Binder design against an Smr domain-containing protein

The target is an Smr domain-containing protein from an Acidobacteriota bacterium, possibly a single domain of it.

Target sequence: MKRDPGTTVKACIVCGNDIEDTEWQCPFCKSPQPSQATKGSFASPRKEQIRTVNLKEGLPVVEDALSSMRREISDARACRVKVLKLVHGYGSTGTGGKIKQAVQVELASMHLQGQIRMYVVGDDYAVSVAGQELRARYPELLRSRRQDFENRGITFVEL

Starting minibinder sequence: SMSVEEYILEIIAAESDEEALRLFEAAYRLARREGRDLEAILERQGQGRFRRVMEEWRRRQRAAQ

Computed backbone of the complex, before any changes:
């Protein structure tokens, strides 16, 4: 195993799958990707009703992605955020499928313990009653429906 | 020694629909012994796998009559 093409990877900002860091468009979900020069500063939305969290930022191992999720849930409660959109990926590369499963197992556990009001996996978001009801409660979710519908790399959590 | 909740988490992690159905059956029997309504619990979960497992289990229950 001699060939190292110098390829580095990043997580797609929309679905969370591992992609080459030079990709301007995700090969999985077709979403455009920001350049390095523009990754700066859309940080101001930390107090909004709906918050997006990319659990794949920095390409973490599963345990670190879960630790990040727990911290982000705690912070979102403190900031009175109502809905988290968790980007975790689903792909056949890297740890995307393992993070997705671990996230969804932990969210199910939290829900069973009454720690979150509900969650809906991206695979079911568009067509399920749970997804439809979430969008009825928070109409702002419709602004991103093109990115969210059919997106197997995200999960929504209502706090 | 597995709880109903632990069975539910195992259903999410199951690698096949047959394994998920087997785990569901075990969870269902345990929930009944505890006086709990497993189907109501699973209906509140935001995962389509639970709905598919419950629909298949219901189909088998009707066919057994």
């Amino acid at each position: 195993m001699k060939r190292d093409p110098g390829t580095t990877v990043k997580a797609c900002i929309v679905c969370g799958n591992d992609i080459e860091d030079t990709e301007w468009q995700c090969p999985f979900c077709k979403s455009p990707q920001p350049s390095q020069a523009t990754k700066g500063s859309f940080a101001s939305p930390r107090k909004e009703q709906i918050r997006t969290v990319n659990l794949k930022e920095g390409l973490p191992v599963v345990e670190d992605a879960l630790s990040s999720m727990r911290r982000e849930i705690s912070d979102a409660r403190a900031c009175r955020v109502k809905v988290l959109k968790l980007v975790h990926g689903y792909g056949s590369t890297g740890t995307g499928g393992k993070i997705k499963q671990a996230v969804q197992v932990e969210l199910a556990s939290m829900h069973l313990q009454g720690q979150i009001r509900m969650y809906v996996v991206g695979d079911d978001y568009a067509v399920s009653v749970a997804g439809q009801e979430l969008r009825a409660r928070y109409p702002e979710l419709l602004r991103s429906r093109r990115q969210d519908f059919e997106n197997r790399g995200i999960t929504f959590v209502e706090l | 020694s597995m709880s109903v909740e632990e069975y539910i988490l195992e259903i999410i992690a199951a690698e096949s629909d047959e394994e998920a159905l087997r785990l569901f059956e075990a969870a269902y029997r345990l929930a009944r012994r505890e006086g709990r309504d497993l189907e109501a619990i699973l209906e509140r979960q935001g995962q389509g796998r639970f709905r598919r497992v419950m629909e298949e289990w219901r189909r088998r229950q009707r066919a057994a009559q």

All structures and outcomes here are computed predictions of the interface, not measurements.

1. What happens when the binder's isoleucine 8 changes to threonine and arginine 44 to tyrosine? Ile8, in helix 1, rests against the target's Leu112, while Arg44, in helix 3, grazes its His111. Computed binding falls sharply, and the variant cannot be placed reliably. Smaller, polar threonine may cover the leucine poorly, but either substitution could be responsible.

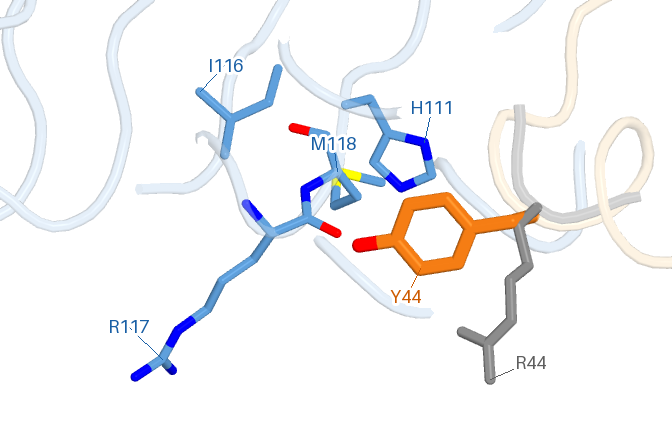
Arginine 44 to tyrosine, overlaid on the earlier pose near the target's His111, Ile116, Arg117 and Met118, with the old side chain gray, the new one orange and target residues blue. These views use one predicted model apiece and draw its polar contacts as dashes; the text goes by what most predictions agree on, which may be fewer bonds.

2. How does the binder fare with glutamate 5 to isoleucine and alanine 13 to asparagine? Both lie in helix 1, where Glu5 leans on the target's Leu112 and Ala13 brushes its Gln101. The pair is predicted to weaken binding greatly, leaving the pose uncertain. Isoleucine would seem a natural partner for leucine, so the old contacts offer no clear explanation.

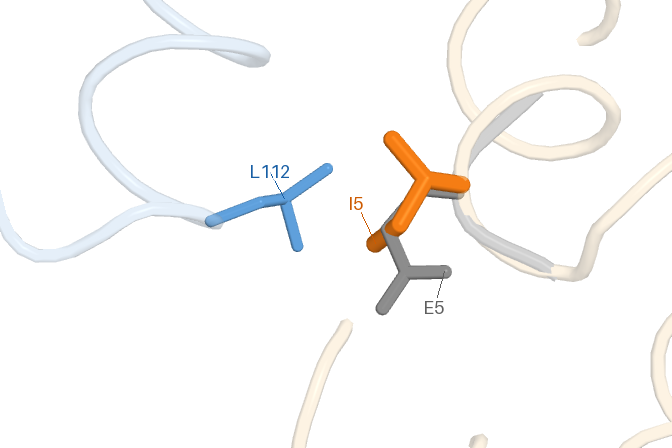
Glutamate 5 to isoleucine, overlaid on the earlier pose beside the target's Leu112.

3. What about glutamate 5 to valine with isoleucine 41 to valine? Glu5 meets the target's Leu112, which Ile41 in helix 3 only just reaches. The modelled interaction gets much weaker, with no dependable placement. Both side chains become shorter, which may leave that leucine less well covered.

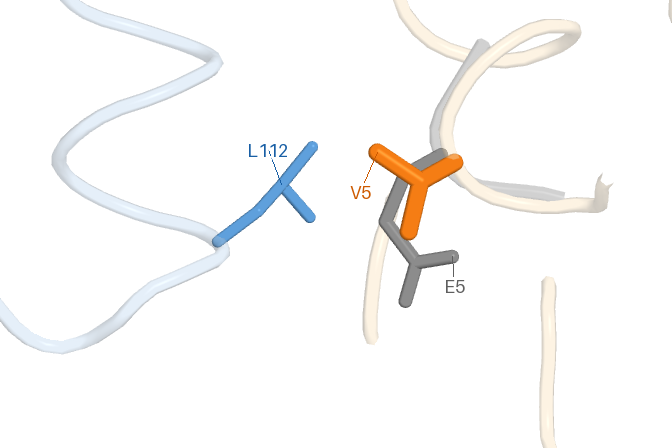
Glutamate 5 to valine, overlaid on the earlier pose next to the target's Leu112.

4. What follows from glutamate 5 to methionine and leucine 9 to histidine? Glu5 touches the target's Leu112, and Leu9, a helical turn along, lies against its Val105, Ala108 and Ser109. This is expected to hurt badly, and no trustworthy pose emerges. A polar ring may suit that largely nonpolar patch poorly, though its effect cannot be separated from methionine's.

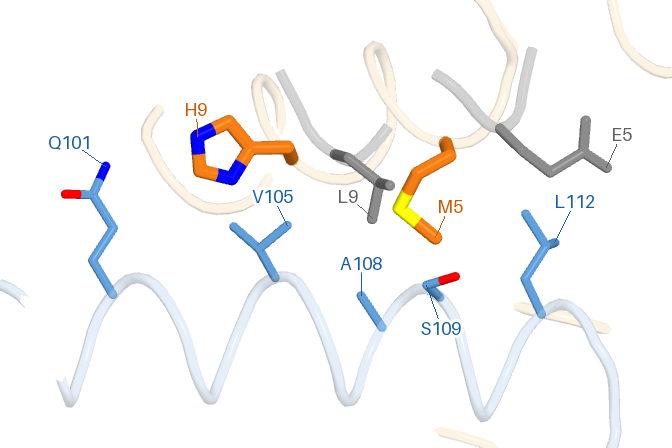
Leucine 9 to histidine and glutamate 5 to methionine, with the target's Val105, Ala108, Ser109 and Leu112.

5. What does glutamine 47 to arginine do alone? This binder loop residue hydrogen-bonds to the target's Tyr119 and lies against both that residue and Val121. Computed binding drops steeply, and the binder's position becomes unclear. Arginine is longer and charged and lacks glutamine's side-chain oxygen, so it may not reproduce the fit against this strand.

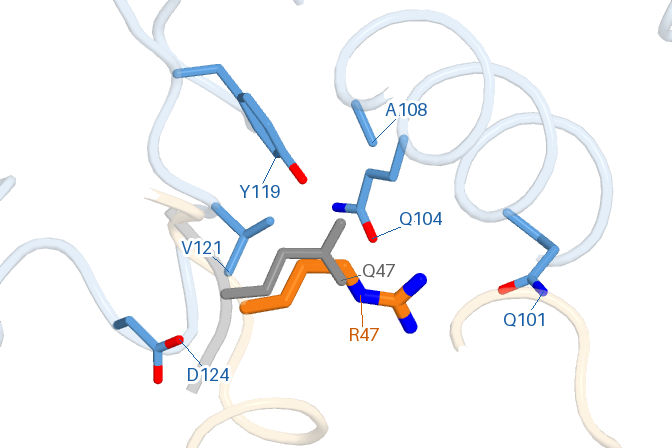
Glutamine 47 to arginine, with target residues including Tyr119, Val121 and Asp124.

6. How do glutamine 45 to tyrosine and glutamine 47 to serine work together? Gln45, in the same loop, hydrogen-bonds to the target's His111 and Tyr119 and touches its Leu112, while Gln47 meets Tyr119 and Val121. The modelled interaction becomes far weaker, without a settled pose. Tyrosine may be too large or serine too short to preserve the loop's hydrogen bonds.

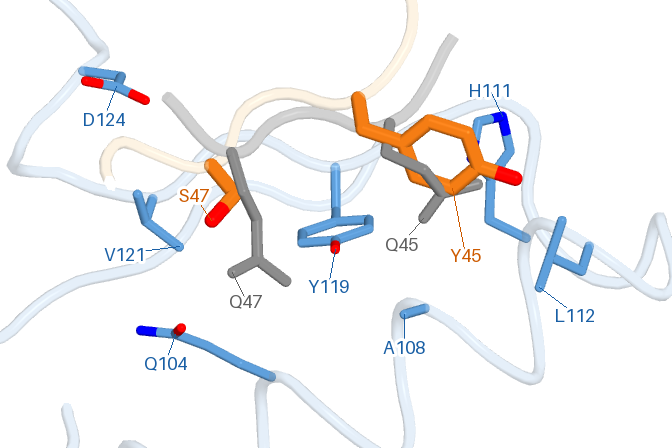
Glutamine 45 to tyrosine and glutamine 47 to serine, with target residues including His111, Leu112, Tyr119 and Val121.

7. What comes of leucine 9 to glutamate and glutamine 45 to lysine? Leu9 covers the target's Val105, Ala108 and Ser109, and Gln45 sits among its His111, Leu112 and Tyr119. Binding is predicted to weaken severely, and the docking is unreliable. Each substitution puts a charge where a neutral side chain fitted, and burying either could be costly.

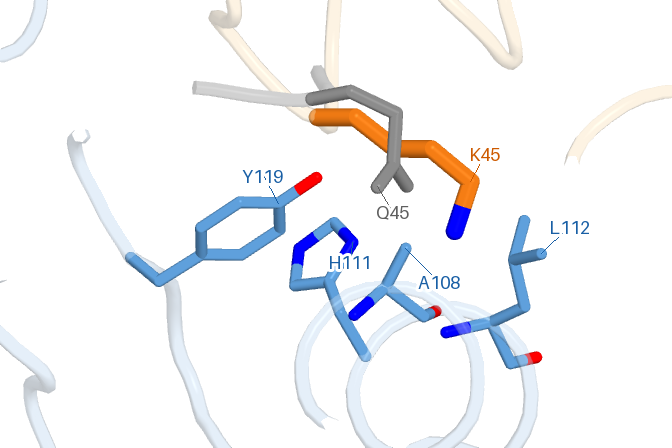
Glutamine 45 to lysine, overlaid on the earlier pose among the target's Ala108, His111, Leu112 and Tyr119.

8. What is the effect of glutamate 5 to serine with leucine 9 to alanine? Between them, the original residues span the target helix from Val105 to Leu112. Computed binding goes far down, with no convincing arrangement of the chains. Trimming both probably removes much of the surface that helix 1 presents to the target.

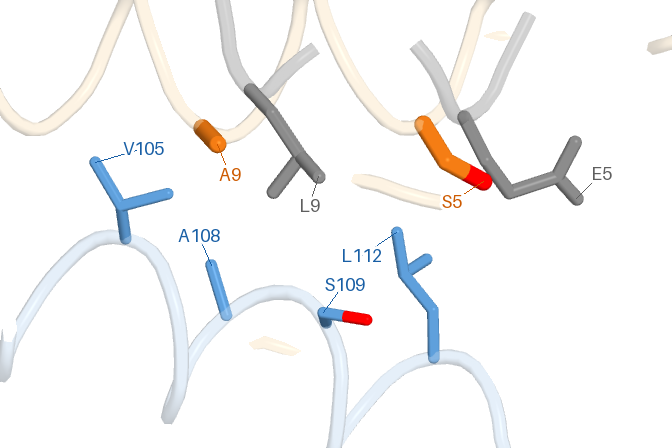
Leucine 9 to alanine and glutamate 5 to serine, with the target's Val105, Ala108, Ser109 and Leu112.

9. Where do isoleucine 12 to valine and alanine 26 to glutamate take the design? Ile12, in helix 1, contacts the target's Val105, whereas Ala26, in helix 2, has no lasting contact. The pair is predicted to strengthen binding, and this variant becomes the current lead. Val12 touches both Gln104 and Val105, and Glu26 stays out of contact. The binder's Arg51 gains a salt bridge to the target's Asp124, while Gln45 loses touch with Leu112. Smaller valine may let the binder settle differently, although neither substitution is tested alone.

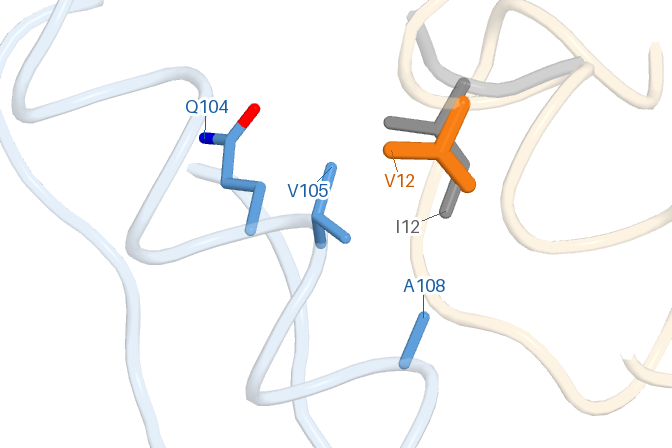
Isoleucine 12 to valine, with the target's Gln104, Val105 and Ala108.

10. How does the current lead respond to isoleucine 8 to leucine? Ile8 sits against the target's Leu112. The substitution is expected to hurt considerably, and the pose is no longer dependable. The two residues share size and nonpolar character, so shape probably matters here. Threonine in trial 1 kept isoleucine's branch point but lacked its nonpolar bulk.

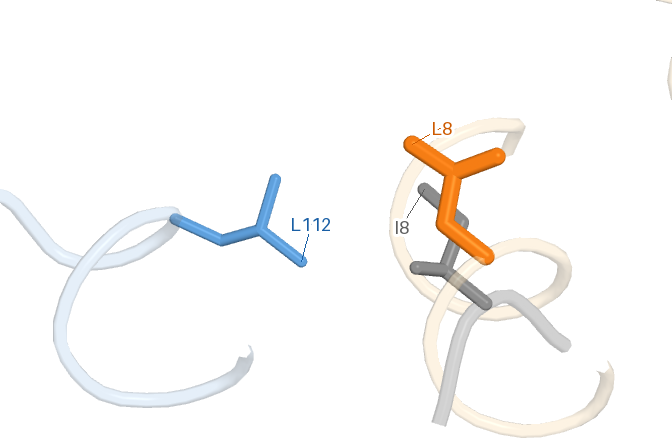
Isoleucine 8 to leucine, beside the target's Leu112.

11. What happens with glutamine 45 to histidine? In the current lead, Gln45 hydrogen-bonds to the target's His111 and Tyr119 and rests against the latter. The modelled interaction gets stronger, so the substitution is carried forward. His45 keeps the hydrogen bond to Tyr119 and nestles among Ala108, His111, Leu112 and Tyr119. Its compact, polar ring may fit where the larger tyrosine and charged lysine of the paired trials could not. The gain comes despite losing the hydrogen bond to His111, along with Gln47's bond to Tyr119, its packing with Val121 and the binder's Gly48 backbone bond to Asp124.

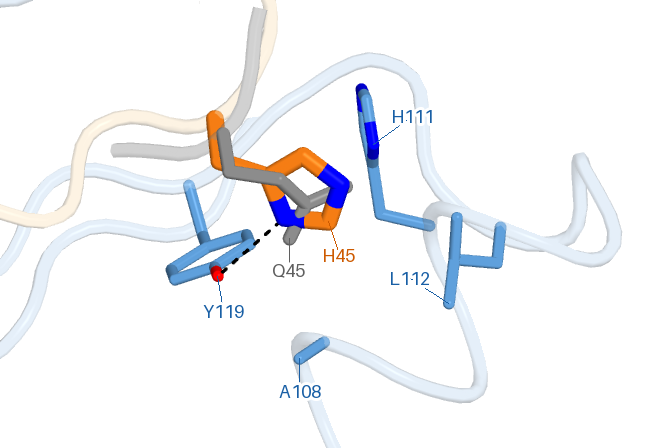
Glutamine 45 to histidine, among the target's Ala108, His111, Leu112 and Tyr119.

12. Does arginine 22 to glutamate make a difference? Arg22, in binder helix 2, makes no regular contact with the target. Computed binding is essentially unchanged, and the current lead keeps arginine. Glu22 also stays clear of the target, which probably explains why the charge reversal matters so little.

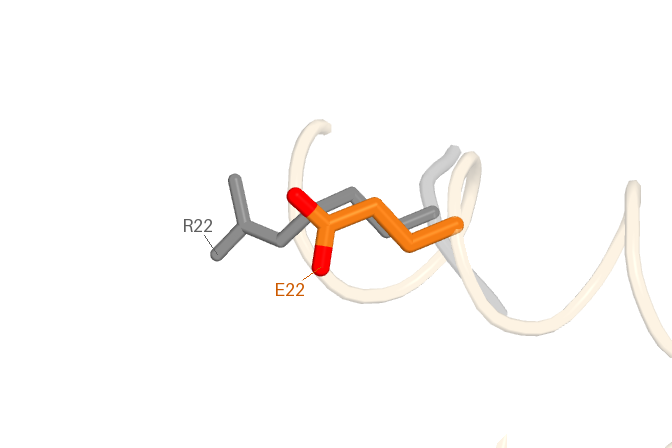
Arginine 22 to glutamate, with no target residue near enough to show.

13. What does glutamine 47 to tryptophan bring? Gln47 now only skims the target's Gln104, Tyr119, Val121 and Asp124. The substitution is predicted to weaken binding markedly. Trp47 lies against Ala108 and Tyr119, hydrogen-bonds to Tyr119 and makes a backbone hydrogen bond to Asp124. The binder's Leu9 and Arg51 also gain packing with Leu112 and Asp124, respectively. However, His45 loses its hold on Ala108 and Tyr119, hydrogen bond included, suggesting that the bulky ring displaces a more valuable neighbor.

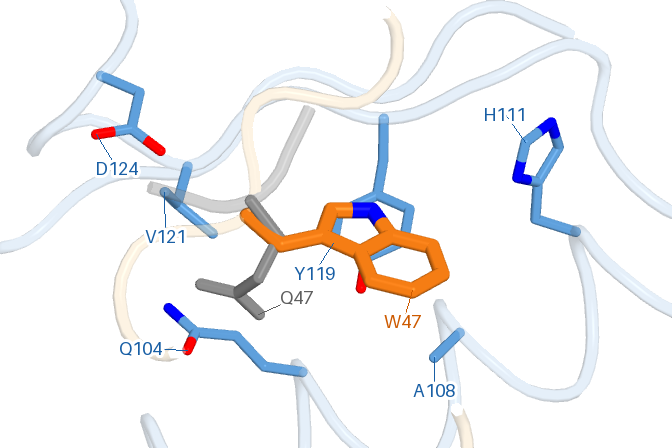
Glutamine 47 to tryptophan, with target residues including Ala108, Tyr119, Val121 and Asp124.

14. How about glutamate 5 to alanine with phenylalanine 50 to leucine? Glu5 contacts the target's Leu112, and Phe50, in helix 4, lightly touches its Tyr119. The modelled interaction weakens dramatically, leaving the placement in doubt. Alanine may not reach Leu112, or losing the phenyl ring may unsettle the nearby binder loop.

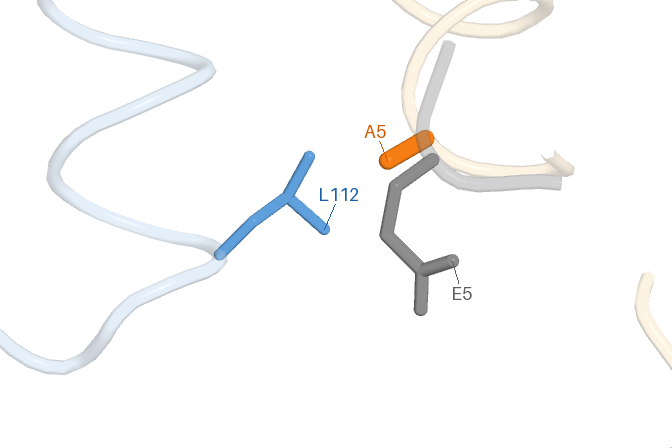
Glutamate 5 to alanine, overlaid on the earlier pose near the target's Leu112.

15. What results from alanine 14 to leucine? Ala14, in the loop after helix 1, makes only glancing contact with the target's Gln101. Computed binding goes down sharply, and no pose can be trusted. So faint a contact does not explain this, though a larger side chain might disturb the binder's own loop.

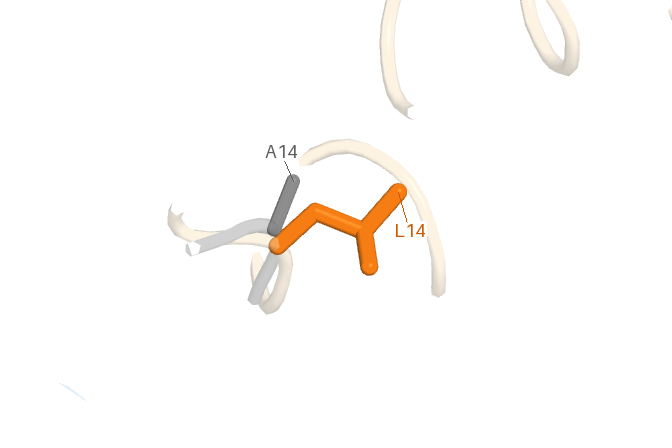
Alanine 14 to leucine, with no target residue within drawing range.

16. What is the effect of isoleucine 11 to methionine? Ile11 belongs to helix 1 but has no consistent contact with the target. The substitution is expected to help, and it joins the current lead. Met11 makes no lasting contact either, yet the binder's Gln47 regains its hydrogen bond to the target's Tyr119. The effect is presumably indirect, perhaps through packing within the binder.

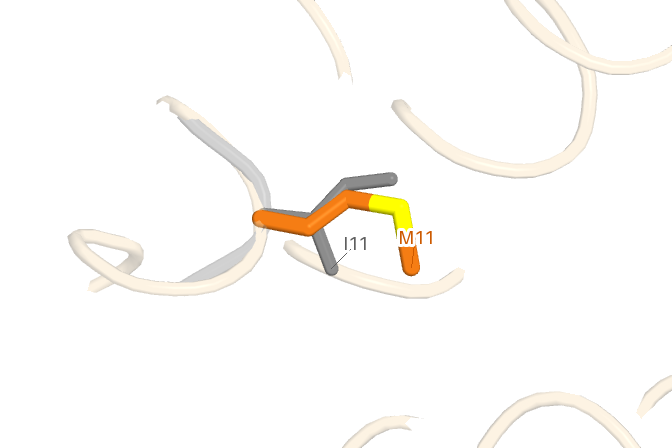
Isoleucine 11 to methionine, with no target residue close enough to appear.

17. How does glycine 46 to alanine affect the binder's loop? The Gly46 backbone hydrogen-bonds to the backbone of the target's Tyr119 and Val121. Binding is predicted to become far weaker, and the current lead stands. Ala46 loses those bonds and merely brushes Tyr119, Val120 and Ala130. Its methyl group probably crowds the strand or disfavors a backbone shape that glycine adopts easily.

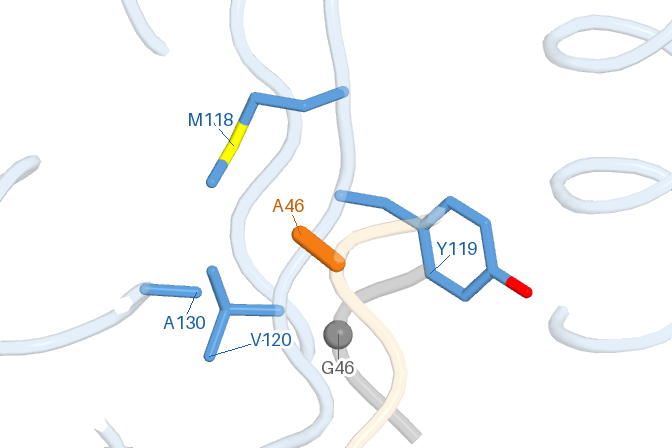
Glycine 46 to alanine, with the target's Met118, Tyr119, Val120 and Ala130.

The best design comes from trial 16 and carries Met11, Val12, Glu26 and His45. It is predicted to bind far more strongly than the starting design, with a confidently modelled interface.

Final sequence: SMSVEEYILEMVAAESDEEALRLFEEAYRLARREGRDLEAILERHGQGRFRRVMEEWRRRQRAAQ

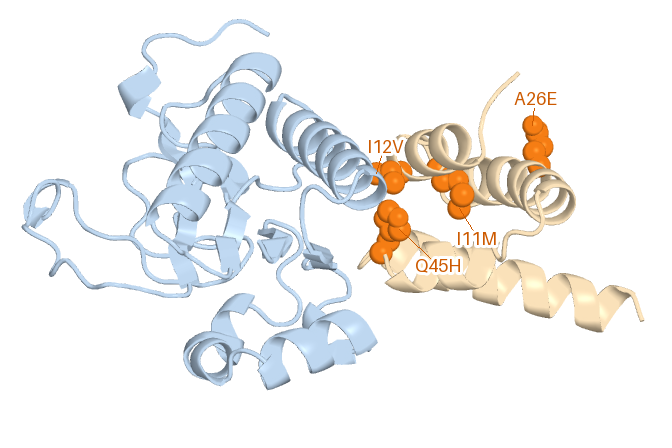
The whole final complex, with the target pale blue, the binder pale orange and side chains that differ from the start as orange spheres.

Against the target's helix, the predictions favor a closely fitting, mostly nonpolar face on binder helix 1. Glu5 and Ile8 meet Leu112, Leu9 covers Ala108, Ser109 and Leu112, Val12 meets Gln104 and Val105, and the Ala13 backbone hydrogen-bonds to Gln101. Methionine is favored at position 11, outside the contact surface.

At the target's strand, the predictions favor a compact, polar ring at binder position 45, glycine at 46 for backbone pairing with Tyr119 and Val121, and glutamine at 47 to hydrogen-bond with Tyr119. Beyond this loop, the binder's positively charged Arg51 pairs with the target's Asp124.

The predictions argue against leucine at binder positions 8 or 14, even a methyl side chain at 46, and arginine or tryptophan at 47. Every variant replacing Glu5 or Leu9 also has much weaker computed binding, but each carries two substitutions, so the case for keeping those residues is less certain.